Designing a minibinder against Spx

How does a small helical protein hold on to a surface that offers plenty of charge and little exposed hydrocarbon? The site considered here, on the regulatory protein Spx from Opitutae, mixes lysines and arginines with small polar residues and a few hydrophobic side chains. Polar groups give up water when they are buried, so a binder has to supply partners with the right chemistry and reach. Everything said here about binding comes from computed structures and computed outcomes, with nothing measured.

The target sequence is: MSALTFYAHPKCSTCQKARDWLQRHGLAVIEKDIRTTPPSLAELRVMLQGQGGELRRLGNSSGIEYRALGLSAKLATMPEADFLRQLAGNGMLVKRPFLLGAGVALVGFREPAWAAALLKP

The starting binder, 93 residues long, is: NPPVGPNGKRPMTQEEYEEMDQLEYDIQELIFELAELDPRAARRYRRRFERLAERLVAMYVAGGAPSSAYRRARREQRRLRRELRAEIRRLRQ

Here is the predicted structure of the unmutated complex.
Amino acid sequence: MSALTFYAHPKCSTCQKARDWLQRHGLAVIEKDIRTTPPSLAELRVMLQGQGGELRRLGNSSGIEYRALGLSAKLATMPEADFLRQLAGNGMLVKRPFLLGAGVALVGFREPAWAAALLKP
Amino acid sequence: NPPVGPNGKRPMTQEEYEEMDQLEYDIQELIFELAELDPRAARRYRRRFERLAERLVAMYVAGGAPSSAYRRARREQRRLRRELRAEIRRLRQ
């Protein structure tokens, strides 16, 4: 199994909370700057499956550019592949933090969800 | 530096964009949290948030705004975030 890959924004407070949480629990990750290295299309597809097929969970829906592109409204008619390509091309559109690997697919930091996924034997 | 247009209008710098984007993220998360505690208050904060978000998008699609507009927007975002945090703390006491 590949290691955990942690896509994060260095100035994002939620990402910092997740980073600190991972460190406190001794969970090693390969961290990537989501701004310059967005998740690949393949990684986005794996995350989508892990999120029950819900495209909106992958998007930074509060984001200025996300809103300017009208992506929330477009989800009703936009092909899945086109949405994922938008995200793969621009990491600021991707919901952060984004953690993938070892059978784990987590997006956004929710401590109970992360504990359930990562702290169980 | 981005070119400056009439009346000092310019695109957001990358640093400004990232800061304002992060503030929007924080505010949205806090509004979701407040909605679990006091749905009526959360609706009031959401209306303020949406009006501010509309102004940010308008500045973005217009190709920018003066530096003072970006500073004002960040001050409003930070005020809203502080108010939400304080309200949540009060309700949990």
């Amino acid at each position: 199994m590949s290691a955990l890959t942690f896509y994060a924004h260095p100035k994002c407070s939620t990402c910092q909370k997740a980073r600190d949480w991972l460190q406190r629990h001794g969970l090693a990750v390969i961290e990537k700057d989501i701004r310059t290295t967005p998740p690949s299309l393949a990684e986005l597809r794996v995350m989508l499956q892990g999120q029950g097929g819900e495209l909106r969970r992958l998007g930074n829906s509060s984001g200025i550019e996300y809103r300017a592109l009208g992506l929330s409204a477009k989800l009703a008619t936009m092909p899945e592949a086109d949405f994922l390509r938008q995200l793969a091309g621009n990491g600021m559109l991707v919901k952060r933090p984004f953690l993938l690997g070892a059978g784990v697919a987590l997006v956004g930091f929710r401590e109970p969800a992360w504990a359930a996924a990562l702290l169980k034997p | 530096n981005p070119p400056v247009g009439p009346n000092g209008k310019r695109p957001m710098t990358q640093e400004e964009y990232e800061e304002m984007d992060q503030l929007e993220y924080d505010i949205q998360e806090l509004i979701f949290e407040l909605a679990e505690l006091d749905p009526r208050a959360a609706r009031r904060y959401r209306r303020r948030f949406e009006r501010l978000a509309e102004r940010l998008v308008a500045m973005y699609v217009a190709g920018g705004a003066p530096s003072s507009a970006y500073r004002r927007a960040r001050r409003e975002q930070r005020r809203l975030r502080r108010e939400l945090r304080a309200e949540i703390r009060r309700l949990r006491q």

The binder's first helix, which includes positions 17 to 36, lies across the target's Cys12, Ser13 and Thr14 and its loops around Ser62 and Arg96. The second helix, which includes positions 49 to 61, meets the target helix bearing Ile64, Glu65, Arg67 and Ala68. Every mutation is in the binder, and each candidate is made from, and compared with, the best design so far.

The first candidate carries Gln22→Asp and Glu24→Met. Gln22 rests against the target's Cys12 and hydrogen bonds to its Arg96, while Glu24 lies against its Ser62. Predicted binding is improved, and both mutations are carried forward. Asp22 stays by Cys12 and hydrogen bonds to the side chain and backbone of the target's Ser13, and Met24 keeps the Ser62 contact. A short carboxylate plausibly suits the first turn of a helix, where Ser13 sits, though either mutation could be responsible.

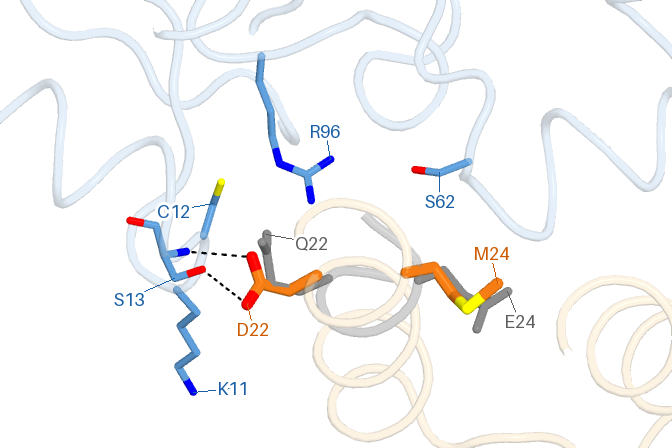
Gln22→Asp and Glu24→Met near the target's Cys12, Ser13, Ser62 and Arg96, with old side chains in gray, new ones in orange and target residues in blue. In every panel, a dashed line is a polar contact in that particular model; some don't hold up in repeat predictions, and the text doesn't count them.

Next come Asp21→Lys, Asp22→Gln, Met24→Asn and Tyr25→Phe. Asp21 forms a salt bridge with the target's Arg96 and touches its Asn60 and Met92, and positions 22 and 24 hold Ser13 and Ser62. Tyr25 contacts the target's Thr14 and Ser62 and hydrogen bonds to the Arg96 backbone. The candidate ranks far worse, with no reliable prediction of how it sits on the target. Repulsion between Lys21 and Arg96 is a reasonable suspect among several.

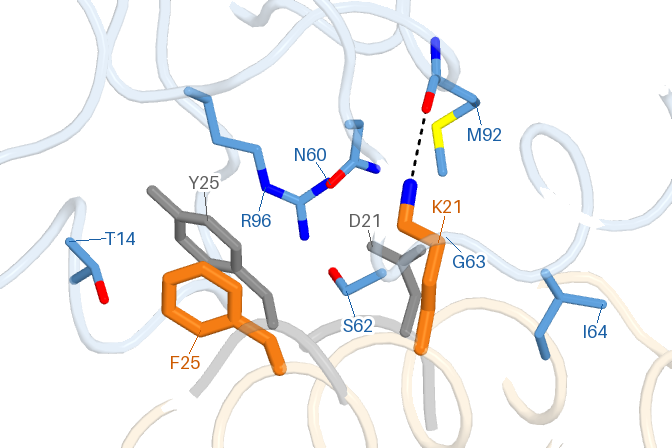
Asp21→Lys and Tyr25→Phe with the target's Thr14, Asn60, Ser62 and Arg96.

Asp22→Ser and Glu50→Met replace the partner of the target's Ser13 and an acid paired with its Arg67. Predicted binding is reduced. Ser22 still touches the target's Cys12 but no longer hydrogen bonds to Ser13, and Met50 only grazes Arg67. Both lost interactions use a carboxylate, and either loss may matter.

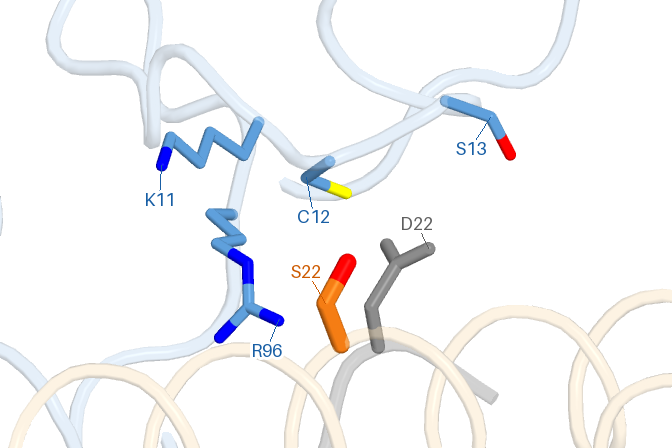
Asp22→Ser beside the target's Cys12, Ser13 and Arg96.

Asp21→Tyr and Asp22→Glu alter the neighboring acids that hold the target's Arg96 and Ser13. This design is predicted to bind much worse. Glu22 preserves the Ser13 hydrogen bonds, and Tyr21 fits against the target's Asn60, Gly63 and Arg96, but the salt bridge is gone. The binder's Gln28 also releases the target's Ser61. The added bulk apparently fails to replace the charge.

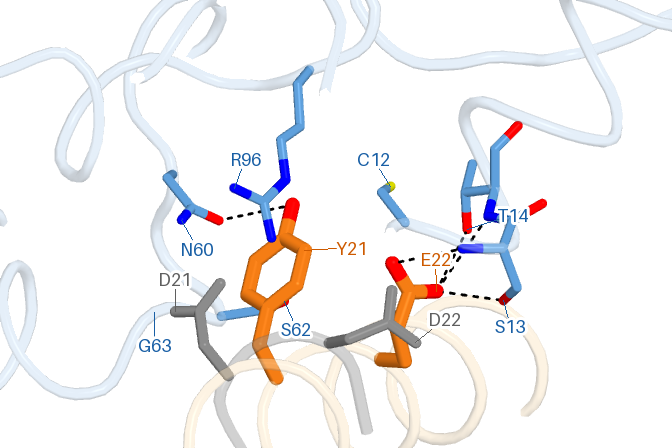
Asp21→Tyr and Asp22→Glu with the target's Ser13, Asn60, Gly63 and Arg96.

Another candidate combines Glu18→Ala, Tyr25→Trp, Glu36→Lys and Glu50→Arg. Glu18 and Glu50 pair with the target's Arg35 and Arg67, Tyr25 bonds to its Arg96 backbone, and Glu36 has no stable partner. Predicted binding falls sharply. Ala18 touches the target's His9, Trp25 keeps only Thr14, and neither new basic residue finds a partner. The binder's Glu29 also loses its salt bridge to the target's Lys95. Shifting charge toward positive probably works against this basic surface.

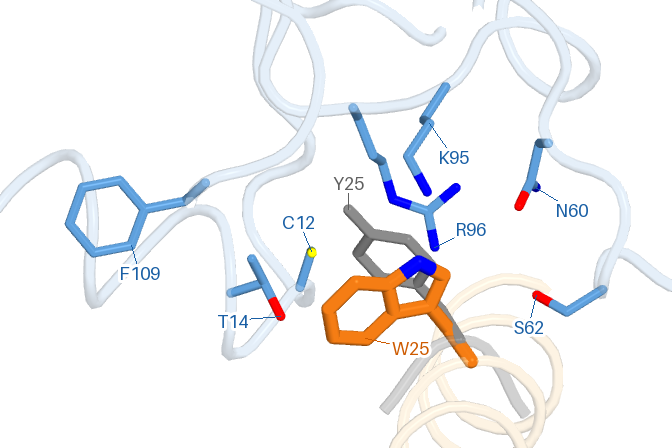
Tyr25→Trp among the target's Thr14, Ser62, Lys95 and Arg96.

Now take Glu18→Asp, Asp26→Val, Leu56→Val and Glu76→Gln. Glu18 pairs with the target's Arg35, Asp26 hydrogen bonds to its Ser13 and Thr14, and Leu56 touches its Ile64. Glu76, in the third helix, has no lasting contact. The candidate ranks better and becomes the best design so far, with all four mutations retained. Asp18 moves against the target's Lys11, Val26 only brushes Ser13 and Thr14, and Val56 stays on Ile64. The binder's Asp21 gains packing and a backbone hydrogen bond at Ile64, and its Asp22 sits closer against Ser13. The helix may be seated better, but with polar contacts also lost, the structure gives no clear explanation.

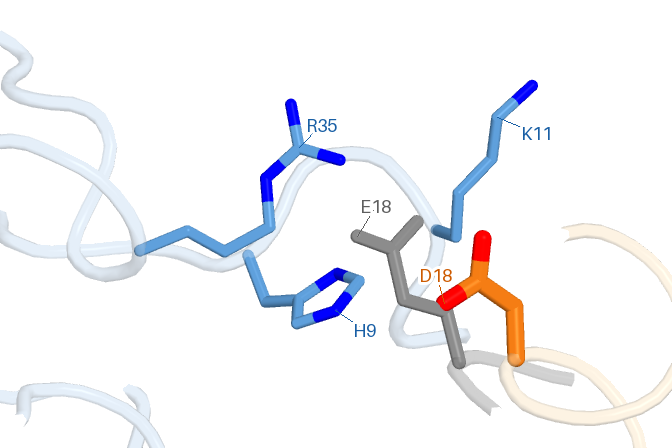
Glu18→Asp near the target's His9, Lys11 and Arg35.

Asp18→Gln, Glu36→Lys, Glu50→Gly and Tyr60→Trp follow. Asp18 touches the target's Lys11, Glu36 now pairs with its Arg110, and Glu50 with its Arg67. Tyr60 covers the target's Ile64, Glu65 and Ala68 and hydrogen bonds to Glu65. Predicted binding is reduced. Gln18 and Trp60 maintain the packing, but both salt bridges and the Glu65 bond disappear, which suggests that packing alone is insufficient.

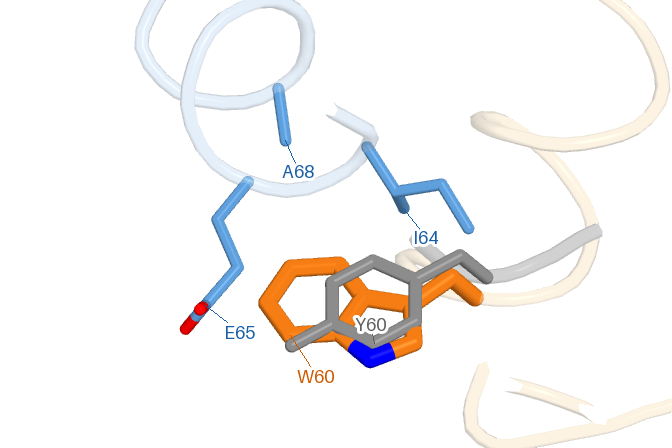
Tyr60→Trp against the target's Ile64, Glu65 and Ala68.

Consider Asp22→Trp, Tyr25→Ile, Glu36→Gln and Glu50→Gln. The acids engage the target's Ser13, Arg110 and Arg67, while Tyr25 now lies against its Thr14, Lys95 and Arg96. The result ranks far worse. Trp22 bonds to the Ser13 side chain but not its backbone, Ile25 touches the target's Asn60 and Ser62 instead, and neither glutamine replaces a salt bridge. The damage is probably spread over several positions.

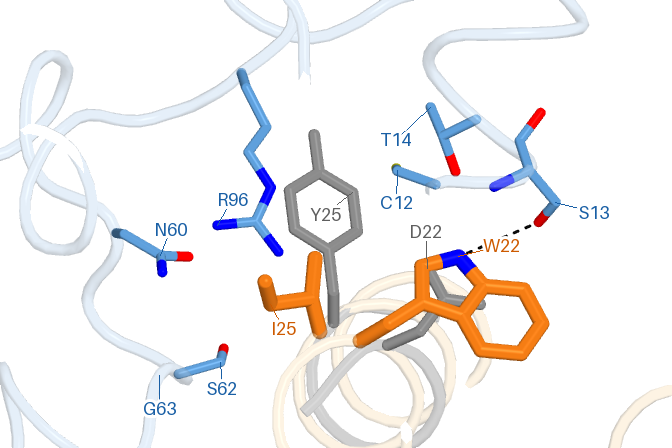
Tyr25→Ile and Asp22→Trp with the target's Ser13, Thr14, Asn60 and Ser62.

In a candidate with Tyr17→Arg, Tyr25→Asn, Glu29→Ile and Phe49→Ile, the old residues contact, respectively, the target's Ile64, its Thr14, Lys95 and Arg96, its Lys95, and faintly its Arg67. It is predicted to bind worse. Arg17 hardly reaches Ile64, Asn25 only hydrogen bonds to Thr14, and Ile49 makes no stable contact. The salt bridges from binder positions 29 and 21 both vanish. A weaker hold on the Lys95 and Arg96 loop is a likely cause.

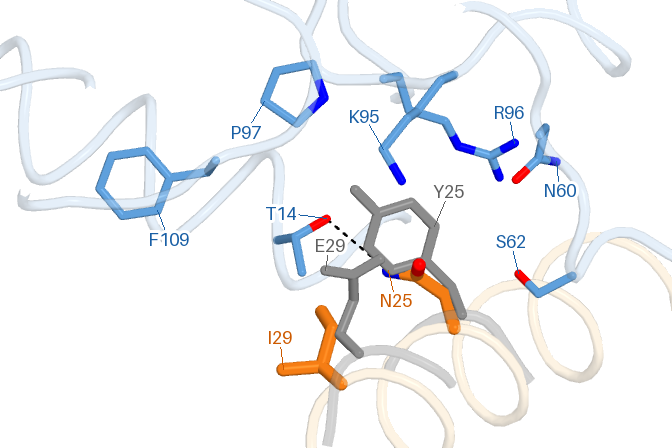
Tyr25→Asn and Glu29→Ile near the target's Thr14, Lys95 and Arg96.

Asp22→Glu, Glu36→Gln, Glu50→Met and Tyr60→Leu change the partners of the target's Ser13, Arg110, Arg67 and Glu65. Predicted binding is greatly reduced. Glu22 reproduces the contacts of aspartate, but both arginines lose their salt bridges, and Leu60 touches only the target's Ile64. These outer losses offer the more visible explanation, although a hidden cost of glutamate at 22 cannot be excluded.

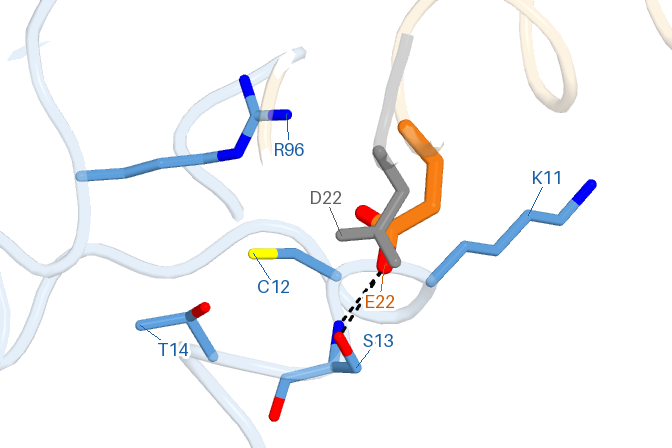
Asp22→Glu beside the target's Cys12, Ser13 and Thr14.

The next set is Glu29→Asp, Phe49→Pro, Ala53→Gln and Val56→Pro. Glu29 pairs with the target's Lys95, Phe49 and Ala53 skim its Arg67, and Val56 rests on its Ile64. This candidate ranks far worse. Asp29 appears too short to reach Lys95, Gln53 gains nothing, and neither proline holds the target. Proline lacks the backbone NH that a helix needs, so the second helix may be distorted, consistent with the binder's Glu50 losing Arg67.

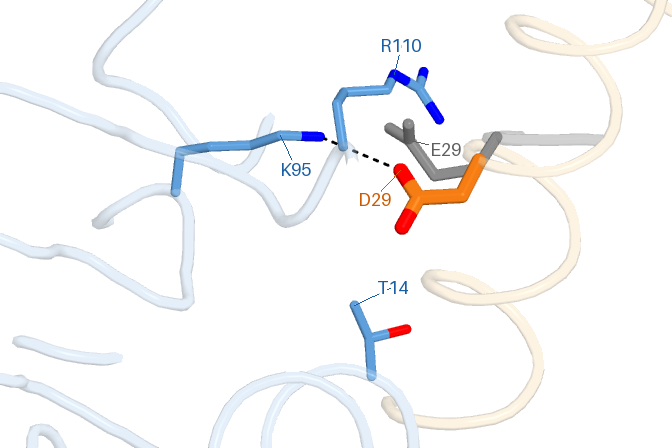
Glu29→Asp near the target's Thr14, Lys95 and Arg110.

Met24→Tyr, Tyr25→Ser, Gln28→Leu and Val57→Gln come next. Met24 touches the target's Ser62 and Ile64, Tyr25 its Thr14, Lys95 and Arg96, and Val57 its Arg67 and Ala68. Gln28 hydrogen bonds to the target's Ser61 and Arg67. The design is predicted to bind much worse. Tyr24 keeps Ile64 and Gln57 keeps both neighbors, but Ser25 and Leu28 make only glancing contact. Serine cannot fill a ring's space and leucine's side chain cannot hydrogen bond, so the center of the interface probably loosens.

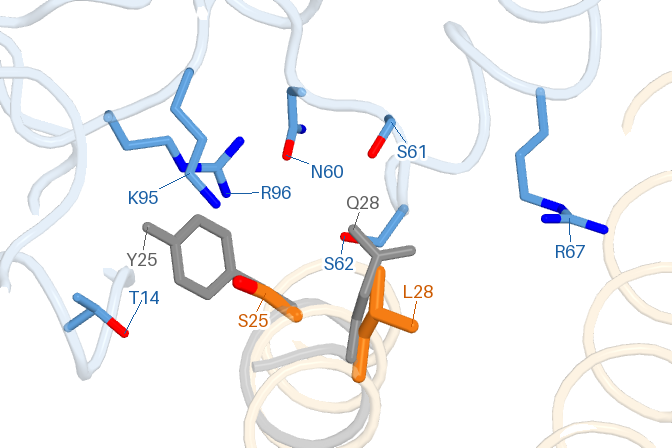
Tyr25→Ser and Gln28→Leu with the target's Ser61, Ser62, Arg67 and Arg96.

Another candidate has Asp22→Gln, Met24→Gly, Gln28→Glu and Gln76→Glu. On the target, Asp22 holds Ser13, Met24 covers Ser62 and Ile64, and Gln28 bonds to Ser61 and Arg67, while Gln76 has no regular partner. Predicted binding drops steeply. Gln22 bonds to Ser13 and Arg96 but misses the Ser13 backbone, Gly24 leaves Ile64, and Glu28 keeps Ser61 yet loses Arg67. Glycine may also weaken the helix. An added acid evidently does not guarantee a salt bridge.

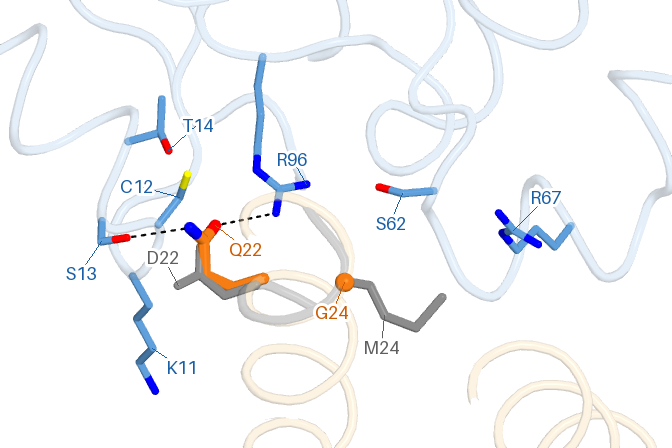
Asp22→Gln and Met24→Gly near the target's Ser13, Ser62 and Arg96.

Asp18→Leu, Asp21→Lys, Glu36→Ala and Glu50→Met replace acids facing the target's Lys11, Arg96, Arg110 and Arg67. The candidate ranks far worse, and its position on the target cannot be predicted with confidence. Both designs containing Lys21 behave this way, which fits repulsion from Arg96, although each also changes other contacts.

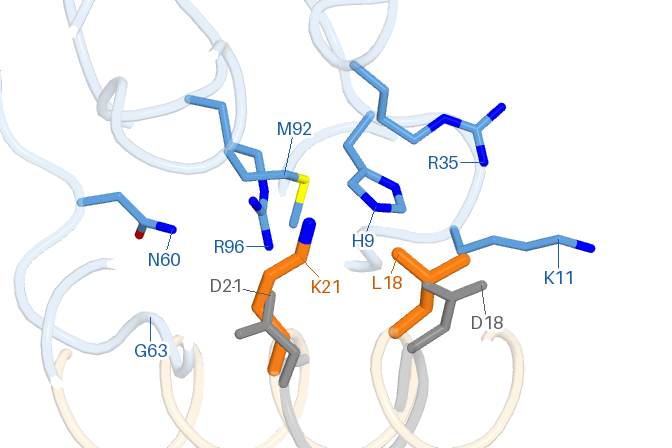
Asp21→Lys and Asp18→Leu, overlaid on the earlier design's pose, with the target's Lys11, Arg35 and Arg96.

With Met24→Thr, Tyr25→Ile, Phe49→Glu and Tyr60→Lys, the residues replaced contact the target's Ser62 and Ile64, its Arg96 loop, the edge of its Arg67, and its Glu65 helix, respectively. Predicted binding is reduced. Thr24 bonds to the Ser62 backbone, and Glu49 and Lys60 form salt bridges with Arg67 and Glu65. However, Ile25 leaves the Arg96 loop, and the binder's Gln28 and Glu29 lose their bonds to Ser61, Arg67 and Lys95. New ion pairs at the edge seem not to repay losses at the center.

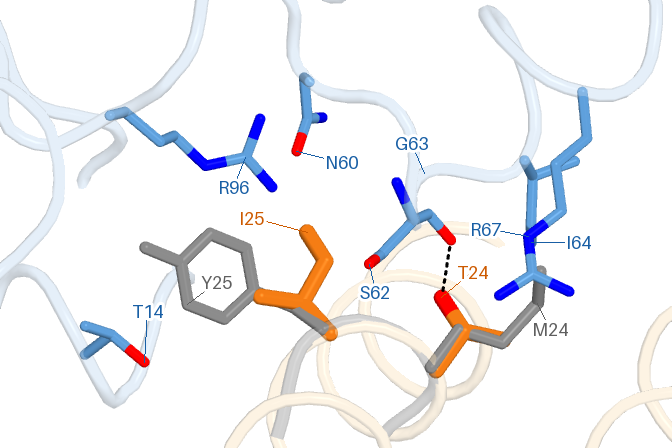
Tyr25→Ile and Met24→Thr with the target's Ser62, Gly63, Ile64 and Arg96.

Pro3→Ala and Gly64→Ser, at loop positions with no persistent target contact, accompany Asp18→Asn and Asp22→Asn, where the acids touch the target's Lys11 and Ser13. This design ranks worse. Asn18 shifts to the target's His9, and Asn22 trades Ser13 for the Lys11 backbone and Arg96. Asparagine has nearly the shape of aspartate, so charge may be what is missing, though the loop changes could contribute.

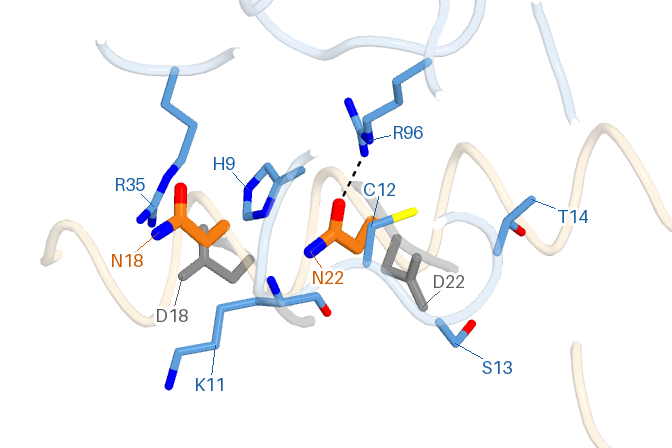
Asp22→Asn and Asp18→Asn near the target's His9, Lys11, Ser13 and Arg96.

Asp22→Glu, Tyr25→Pro, Glu29→Ala and Phe49→Tyr affect contacts with the target's Ser13, Arg96 and Lys95 and a faint one with its Arg67. Predicted binding is much reduced. Glu22 again keeps Ser13, and Tyr49 gains a hydrogen bond to Arg67, but Pro25 touches only the target's Ser62 and Ala29 loses Lys95. The binder's Met24 and Gln28 lose contacts too, as expected if proline disturbs the first helix.

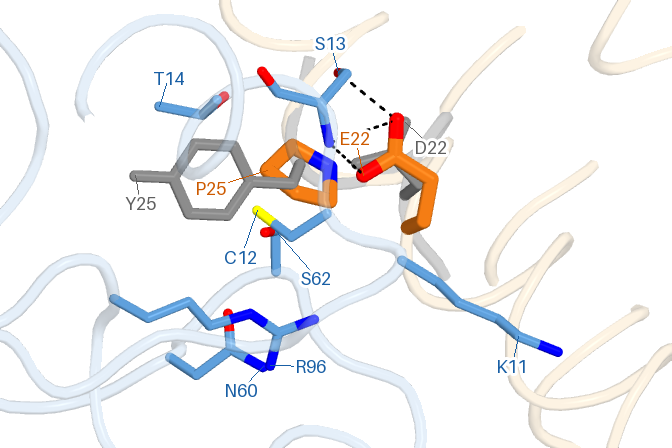
Asp22→Glu and Tyr25→Pro with the target's Ser13, Thr14, Ser62 and Arg96.

Now consider Asp21→Glu, Asp22→Asn, Phe49→Thr and Val61→Ile. On the target, Asp21 holds Ile64 and Arg96, Asp22 holds Ser13, Phe49 brushes Arg67, and Val61 touches Ala68. The candidate is predicted to bind worse. Glu21, Asn22 and Ile61 preserve those partners, while Thr49 drifts out of contact and the binder's Gln28 loses its bonds to Ser61 and Arg67. The longer acid may shift the helix, or the charge at 22 may be missed; the contacts do not settle it.

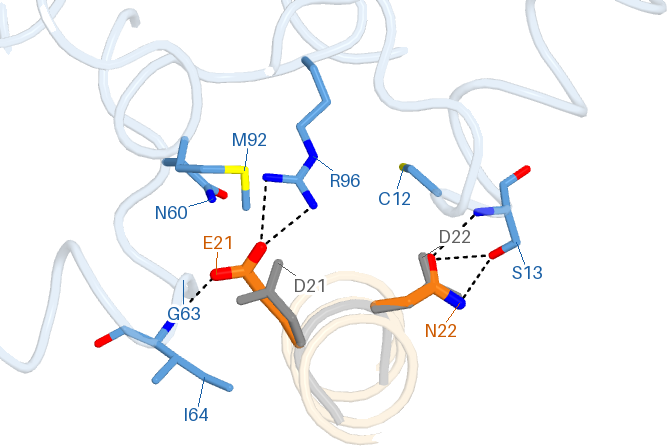
Asp21→Glu and Asp22→Asn with the target's Ser13, Gly63, Ile64 and Arg96.

Tyr25→Phe and Val57→Met alter the ring that hydrogen bonds to the target's Arg96 backbone and a side chain resting on its Arg67 and Ala68. The design ranks worse. Met57 keeps both neighbors, and Phe25 still lies against the target's Thr14 and Lys95, but the Arg96 bond is absent. The binder's Asp21 and Met24 also stop packing against Ile64. This points to the tyrosine hydroxyl, although the larger Met57 could share the blame.

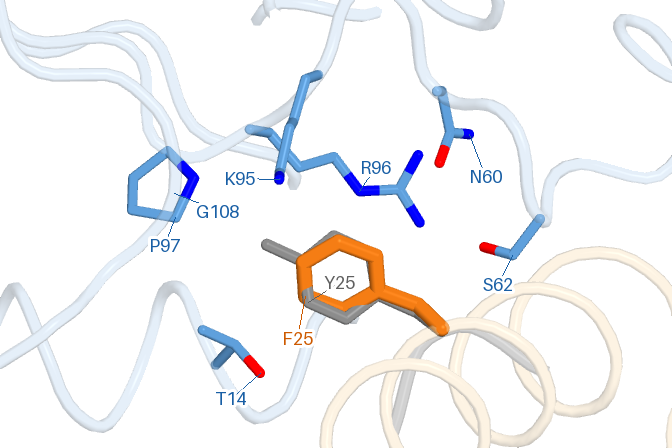
Tyr25→Phe among the target's Thr14, Lys95 and Arg96.

The best design overall is the sixth candidate, which carries Glu18→Asp, Gln22→Asp, Glu24→Met, Asp26→Val, Leu56→Val and Glu76→Gln. It ranks far better than the starting binder, and its interface is predicted with confidence.

Its sequence is: NPPVGPNGKRPMTQEEYDEMDDLMYVIQELIFELAELDPRAARRYRRRFERLAERVVAMYVAGGAPSSAYRRARRQQRRLRRELRAEIRRLRQ

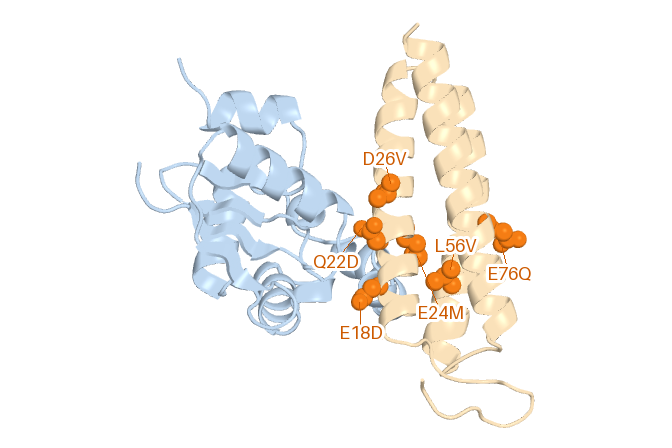
The whole final complex, with the target in pale blue, the binder in pale orange and side chains that differ from the start as orange spheres.

What does this target want? Since mutations were always made in groups, preferences at single positions remain inferences. At the center, the predictions favor a binder with Asp21 against the target's Arg96 and Ile64, Asp22 at its Ser13, and Tyr25 offering both a ring and a hydroxyl to its Lys95 and Arg96 loop. They also favor Gln28 as a hydrogen-bonding partner for the target's Ser61 and Arg67, and long acids at binder positions 29, 36 and 50 to reach its Lys95, Arg110 and Arg67.

Around the target's Ile64 and Ala68, the predictions favor hydrophobic cover from the binder's Tyr17, Met24, Val56, Val57, Val61 and Tyr60, the last also bonding to the target's Glu65. Acids are dispensable in places, since the best design gives up those at 24, 26 and 76. The predictions disfavor positive charge facing the target's arginines, especially at binder position 21, along with removal of paired acids, replacement of Tyr25, and proline or glycine within the contacting helices.